A binder for this site on the DUF4468 domain-containing protein from Chitinophagaceae had to accommodate two kinds of chemistry at once. Nonpolar side chains in the target's loops, which favor being covered, lay among charged groups, which resist losing their water unless offered a partner.

The target sequence was: MKTIRNSFLLILLMPIIASAQTKQKAEKEFVAELNSILKNSKEQHWKYTGVMTIDSAFAINKEGVLSVTVRYTDDASVVKTRMEAPVKNIKSVAYDLYLILEYKTDEVTVYESEVNSNELKQVDKTNYFHIGAPLKEGEKQQGKLQELLDKLLKYYTD

The starting design, an 88-residue minibinder, was: QRPMRRAERIFIETIEDMGVYMEDLGDFYEEVKAFVESHDKSEFSESFFEGYANLEALANGEVEVDELSQDELIDIIEVVQVVKKAAR

Folding the sequences together gives this model.
Amino acid sequence: MKTIRNSFLLILLMPIIASAQTKQKAEKEFVAELNSILKNSKEQHWKYTGVMTIDSAFAINKEGVLSVTVRYTDDASVVKTRMEAPVKNIKSVAYDLYLILEYKTDEVTVYESEVNSNELKQVDKTNYFHIGAPLKEGEKQQGKLQELLDKLLKYYTD
Amino acid sequence: QRPMRRAERIFIETIEDMGVYMEDLGDFYEEVKAFVESHDKSEFSESFFEGYANLEALANGEVEVDELSQDELIDIIEVVQVVKKAAR
Repeated sequence: MKTIRNSFLLILLMPIIASAQTKQKAEKEFVAELNSILKNSKEQHWKYTGVMTIDSAFAINKEGVLSVTVRYTDDASVVKTRMEAPVKNIKSVAYDLYLILEYKTDEVTVYESEVNSNELKQVDKTNYFHIGAPLKEGEKQQGKLQELLDKLLKYYTD
Repeated sequence: QRPMRRAERIFIETIEDMGVYMEDLGDFYEEVKAFVESHDKSEFSESFFEGYANLEALANGEVEVDELSQDELIDIIEVVQVVKKAAR
């Protein structure tokens, strides 16, 4: 009884540790694809004129929040944008001019700065998390990103 | 009769954010035409001219937004970006 009980506890701990390592790998692969799409976006965001640069690449924090911060520089004018949203509630990857992480409800928080300000202020909540610039023939990237999302969401049960 | 696709809504919102409204497409097309005529054609990509042709068809009522593919809509967006950036 004691020996069986102790072995049972070790067996339960191993799946928990392995699941955490597998979740970390799935997160890294998902984020790497998001950042690949972002880095290959040479198009300006259409609301902001200027050259896009990345201040903080896509990352998932310990609370499961996906975030990204970019800036748009147009001559002497700089505008910064940041988006944050929980990974667990991503409904799907859509392709509608942009690659989009779609939510059922307005869970994507959008922050913007004033021109030449470092202060980010919340300006919107939306159900679309746009990834990079519009791209032609984005169905392939949509499919790949959807596969990576499906693998990741298995670790966000309920 | 047909529901507007999300790509169509995003297209309309995108050009409006750049100051181009669907009801003013005819006027904007004339602005683009004047811009193109004032420049050497070698200054424009082939995709720009695809977008320019699609913009003309849309502005003249020969096609509707829902008759254009996503790639065709993106070409029009490129035209808006180039012309509006140059007008600053």

The binder met the target mainly through its first and fourth helices, and all replacements were made in the binder. Every structure and binding outcome here was computed, and none was measured by experiment.

The first round combined Asp75→Glu with Ile77→Phe and was predicted to strengthen binding. Ile77 had only grazed target Leu97, whereas the phenyl ring lay against both Leu97 and Pro134. Glu75 kept the salt bridge to target Lys136 and added side-chain contact. Better coverage of nonpolar surface was a plausible cause, though neither replacement was tested alone. This design became the running best.

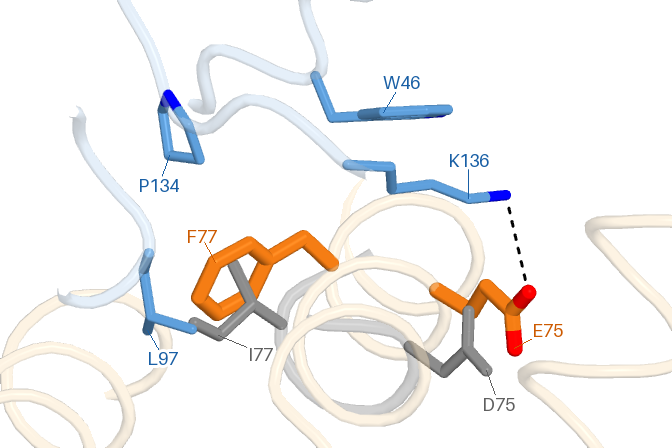
Ile77→Phe and Asp75→Glu near target Leu97, Pro134 and Lys136, with old side chains gray, new ones orange and target residues blue. Throughout, dashed lines are the polar contacts of just the one model drawn; the description keeps to bonds found in a majority of the models.

Ala7→Lys left predicted binding essentially unchanged. Alanine had touched target Asp96 and Leu97, while lysine touched only Leu97 and formed no salt bridge. The running best stayed as it was.

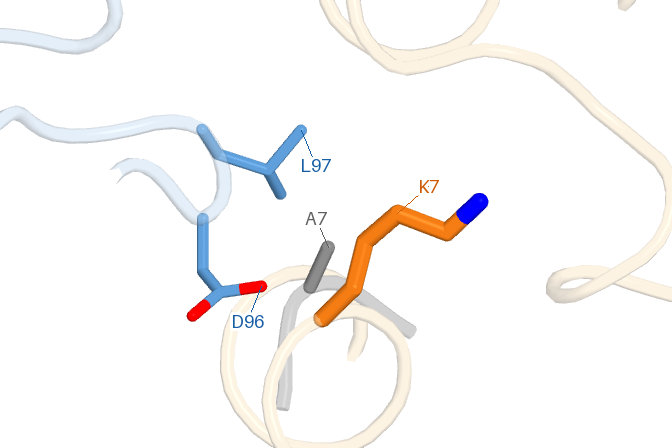
Ala7→Lys beside target Asp96 and Leu97.

With Gln70→Asp and Arg88→Lys, the modelled interaction got weaker, and both were discarded. Gln70 had hydrogen-bonded to the backbone of target Tyr95 and Leu97. Aspartate kept only the Leu97 bond and placed a negative charge near target Asp96, a likely penalty. Lys88 preserved a salt bridge to target Asp74 and added a hydrogen bond to Thr49.

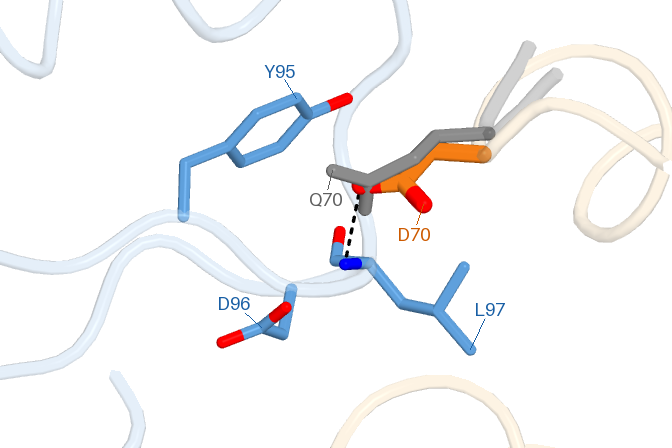
Gln70→Asp beside target Tyr95, Asp96 and Leu97.

Ile74→Thr, made alone, was predicted to weaken binding and was not kept. Isoleucine had touched target Trp46, Leu97, Pro134, Leu135 and Lys136, and threonine lost the first two. The smaller, more polar side chain probably filled this largely nonpolar space less well.

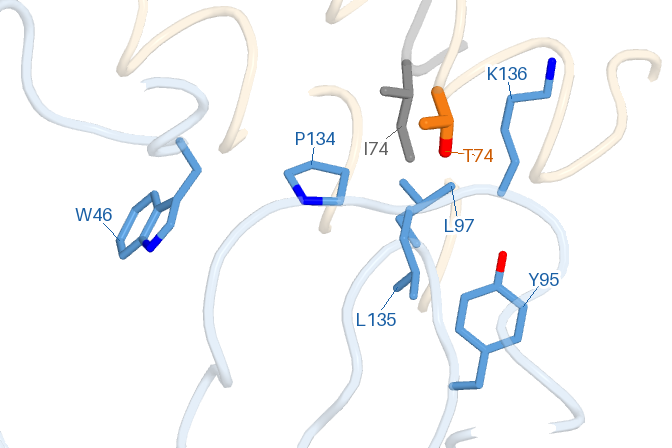
Ile74→Thr among target Trp46, Leu97, Pro134, Leu135 and Lys136.

The next round paired Glu75→Gln with Phe77→Lys, and the modelled interaction became much weaker. Lys77 still reached target Pro134 but no longer Leu97, so a charged chain had replaced a ring on nonpolar surface. Neutral Gln75 gave up the salt bridge to target Lys136, although binder Glu78 formed one instead. The pair was dropped.

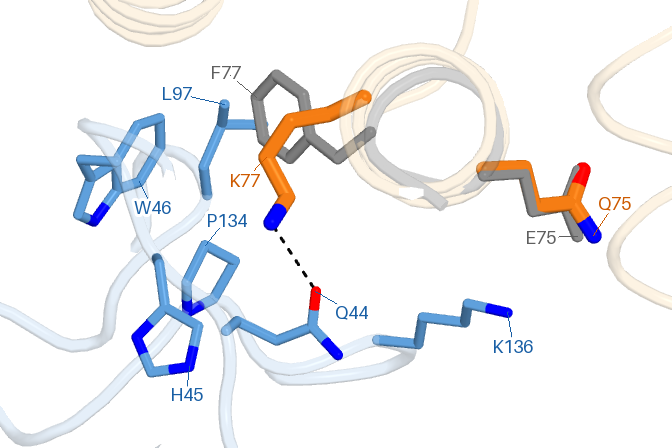
Phe77→Lys and Glu75→Gln near target Leu97, Pro134 and Lys136.

Gln70→Asn was predicted to strengthen binding and joined the running best. Shorter by one methylene, asparagine kept both hydrogen bonds to the backbone of target Tyr95 and Leu97 while withdrawing from Asp96. It may have made those bonds with less flexibility to surrender, and without the charge that aspartate had brought.

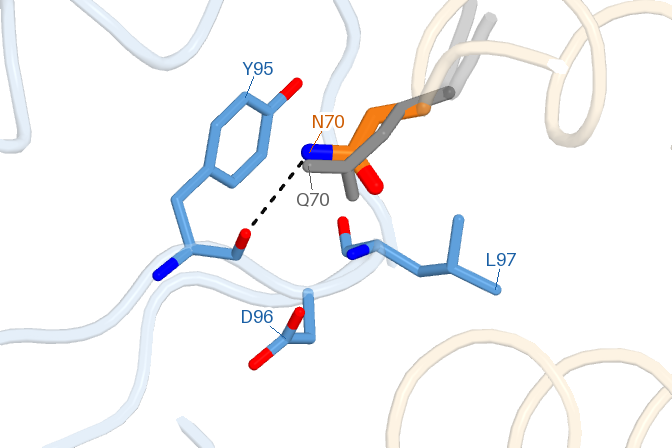
Gln70→Asn beside target Tyr95, Asp96 and Leu97.

Asp17→Ala with Ile74→Leu weakened predicted binding sharply, and neither was retained. Position 17 had no lasting target contact in either form, and Leu74 touched the same residues as isoleucine. Binder Phe77 lost a contact with target Trp46, but the contacts did little to explain so large an effect.

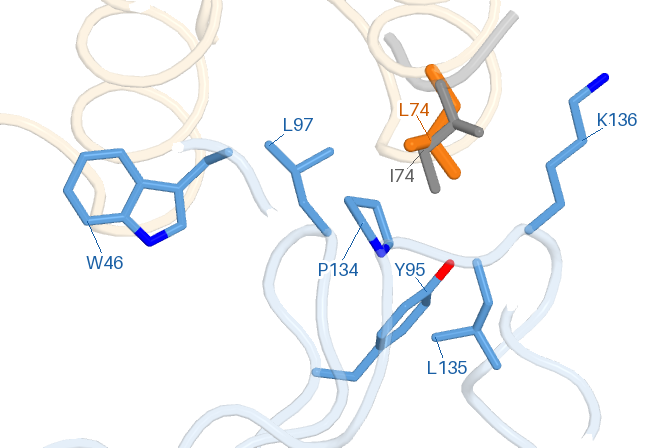
Ile74→Leu among target Trp46, Leu97, Pro134, Leu135 and Lys136.

When Met18→Arg accompanied Gln81→Pro, the modelled interaction got weaker, so the running best stood. Met18 had rested against target Trp46 and Tyr48, and Gln81 against Trp46. Afterwards Arg18 touched Thr49 and Pro81 touched Tyr48, leaving neither on the tryptophan. Proline, which lacks a backbone NH, may also have disturbed the fourth helix.

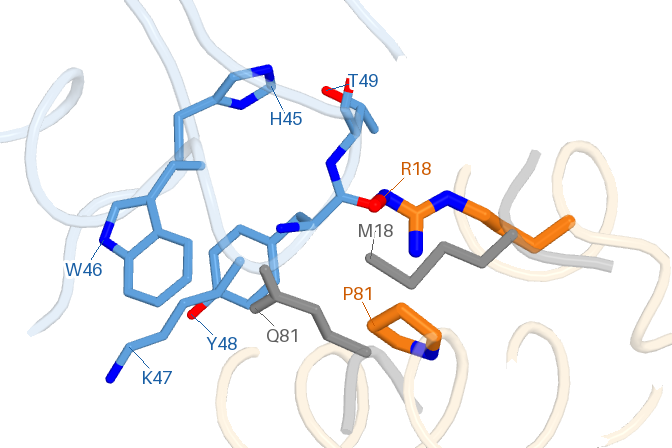
Gln81→Pro and Met18→Arg near target Trp46, Tyr48 and Thr49.

Ala7→Lys returned alongside Thr14→Ile, and the pair was predicted to strengthen binding. Lys7 touched target Asp96, as alanine had in the running best, while Ile14 reached target Tyr98, where threonine had made no stable contact. Binder Ile10 and Phe11 gained contacts with target Tyr128 and Leu97, respectively, although binder Arg6 and Arg88 lost some interactions. Lysine alone had been neutral in an earlier background, which pointed to the added nonpolar contact without proving it responsible. Both were carried forward.

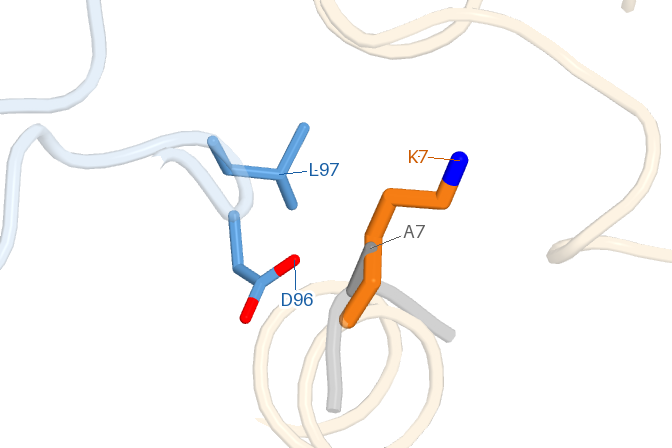
Ala7→Lys beside target Asp96 and Leu97.

A round of Met18→Tyr and Asn70→Phe made the modelled interaction far weaker and was set aside. Phe70 touched target Leu97, Pro134, Leu135 and Lys136 but could not supply asparagine's backbone hydrogen bonds. Tyr18 gained a bond to the backbone of target Tyr48, yet the binder shifted and its Asp71 lost a bond to the backbone of target Glu137. The new contacts apparently did not compensate for the old anchoring.

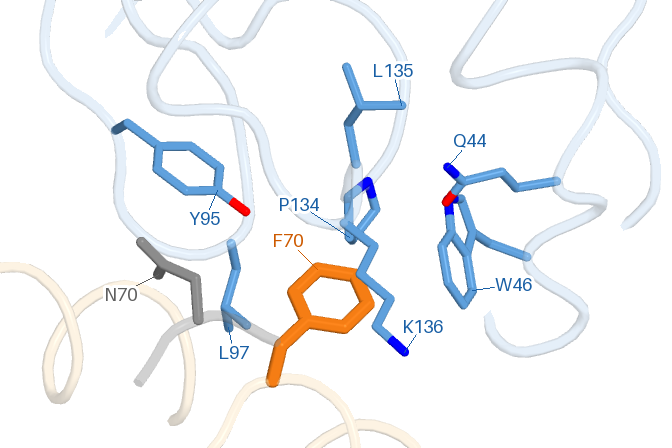
Asn70→Phe near target Tyr95, Leu97, Pro134 and Lys136.

Ile14→Ala and Asp71→Arg together were predicted to weaken binding. Arg71 turned an unfavorable approach to target Glu137 into a salt bridge, but forfeited the hydrogen bond to that residue's backbone. Ala14 no longer reached target Tyr98, and binder Glu75 lost its pairing with target Lys136. These losses seemed to outweigh the better charge match, and neither replacement was kept.

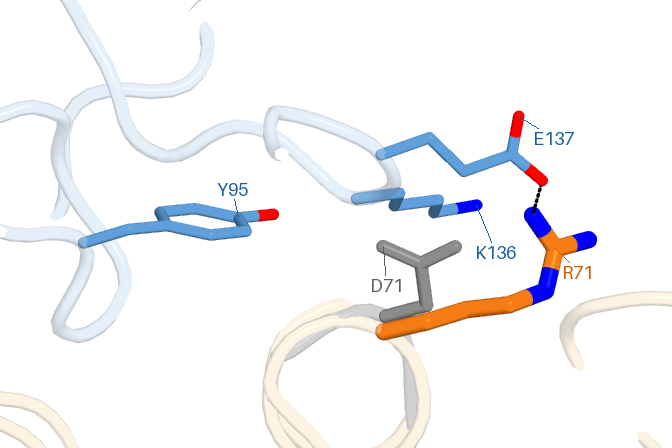
Asp71→Arg near target Lys136 and Glu137.

The modelled interaction weakened greatly with Leu73→Lys and Phe77→Ser, which were also discarded. Both original residues had covered target Leu97. Lys73 still touched it but brought a charge, while little Ser77 touched target Trp46 instead. Loss of hydrophobic cover around Leu97 was the likely cost.

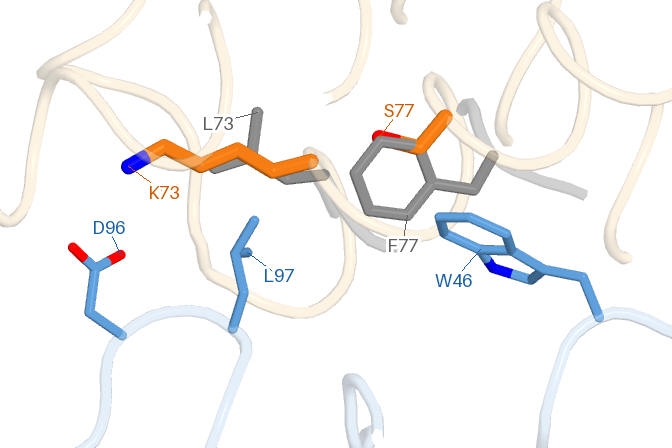
Phe77→Ser and Leu73→Lys near target Trp46, Asp96 and Leu97.

Arg6→Ile with Leu73→Phe was predicted to weaken binding severely and went no further. Arg6 had formed salt bridges with target Asp96 and Glu102, which isoleucine could not do, and Leu73 had lain against target Leu97. The variant could not be placed reliably on the target, so its new contacts were unknown.

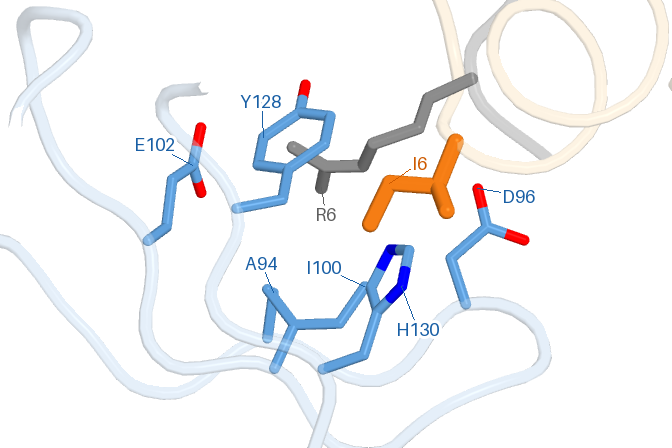
Arg6→Ile near target Asp96, Ile100, Glu102 and Tyr128.

Arg6→Met and Phe11→Leu left the modelled interaction much weaker, and the running best was retained. Methionine stayed against target Tyr128 but lost Ile100 and both salt bridges, while Leu11 scarcely reached target Leu97, which the ring had covered. Binder Ile10 and Ile14 also lost tyrosine contacts, suggesting that the first helix sat less snugly.

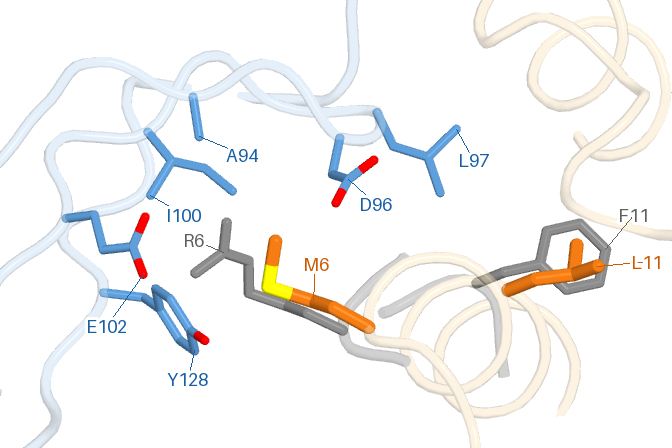
Arg6→Met and Phe11→Leu near target Asp96, Leu97, Glu102 and Tyr128.

For Arg6→Lys with Ile74→Tyr, predicted binding weakened steeply, and both were dropped. Lysine preserved the two salt bridges, though not the contact with target Ile100. Tyr74 kept isoleucine's neighbors and added hydrogen bonds to the backbone of target Leu97 and Leu135. However, binder Asp71 lost its hold on target Lys136 and the Glu137 backbone, perhaps displaced by the bulky ring.

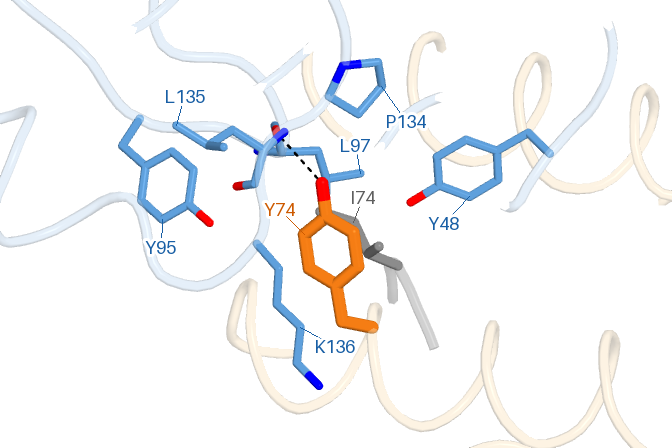
Ile74→Tyr among target Leu97, Pro134, Leu135 and Lys136.

Glu75→Arg made no appreciable difference to the modelled interaction and was not adopted. It exchanged the salt bridge to target Lys136 for a nearby like charge, so that bridge apparently contributed little. In hindsight, this made the replacements at position 77 the likelier cause in the two paired rounds involving position 75.

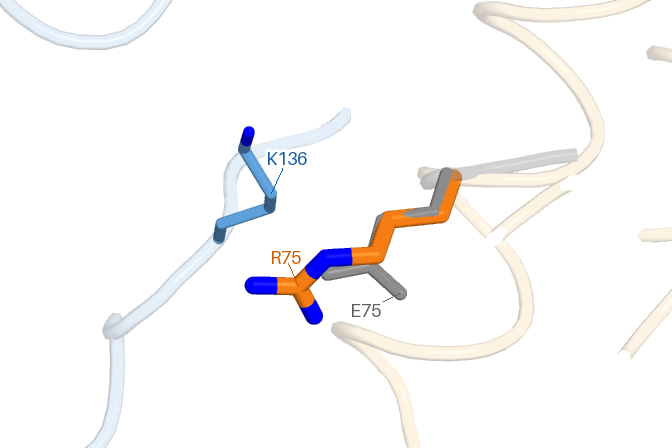
Glu75→Arg beside target Lys136.

The best design overall carried Ala7→Lys, Thr14→Ile, Gln70→Asn, Asp75→Glu and Ile77→Phe. Its interface was modelled with confidence, and it was predicted to bind far more strongly than the starting design.

Its sequence was: QRPMRRKERIFIEIIEDMGVYMEDLGDFYEEVKAFVESHDKSEFSESFFEGYANLEALANGEVEVDELSNDELIEIFEVVQVVKKAAR

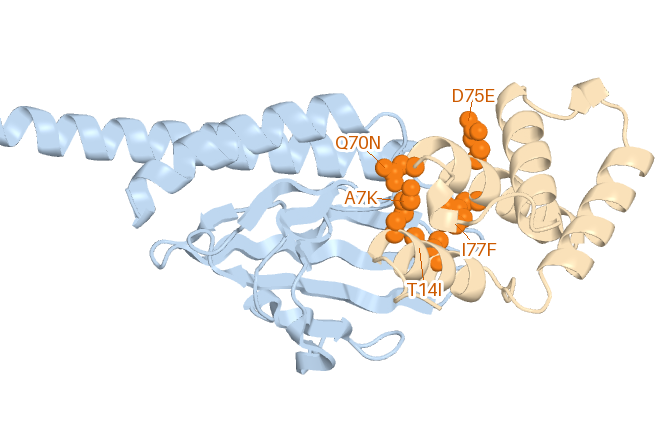
The final complex, with the target pale blue, the binder pale orange and side chains that differ from the start as orange spheres.

The predictions favored a hydrophobic cluster around target Leu97, built from binder Ile10, Phe11, Leu73, Ile74 and Phe77 and extended to target Tyr98 by Ile14. Polar anchors bordered it: a short neutral amide at binder position 70 for the backbone of target Tyr95 and Leu97, Arg6 for target Asp96 and Glu102, and Asp71 for the target Glu137 backbone. The evidence was clearest for Asn70 and Ile74, the other preferences resting on paired replacements or contacts alone. Binder positions 7 and 75 tolerated changes of charge.

The predictions disfavored designs with charged or small polar side chains in the cluster, with acid or aromatic residues at position 70, or with proline at position 81. Every substitute for Ile74 or Arg6 appeared in a design with weaker predicted binding, even when it looked conservative or added hydrogen bonds.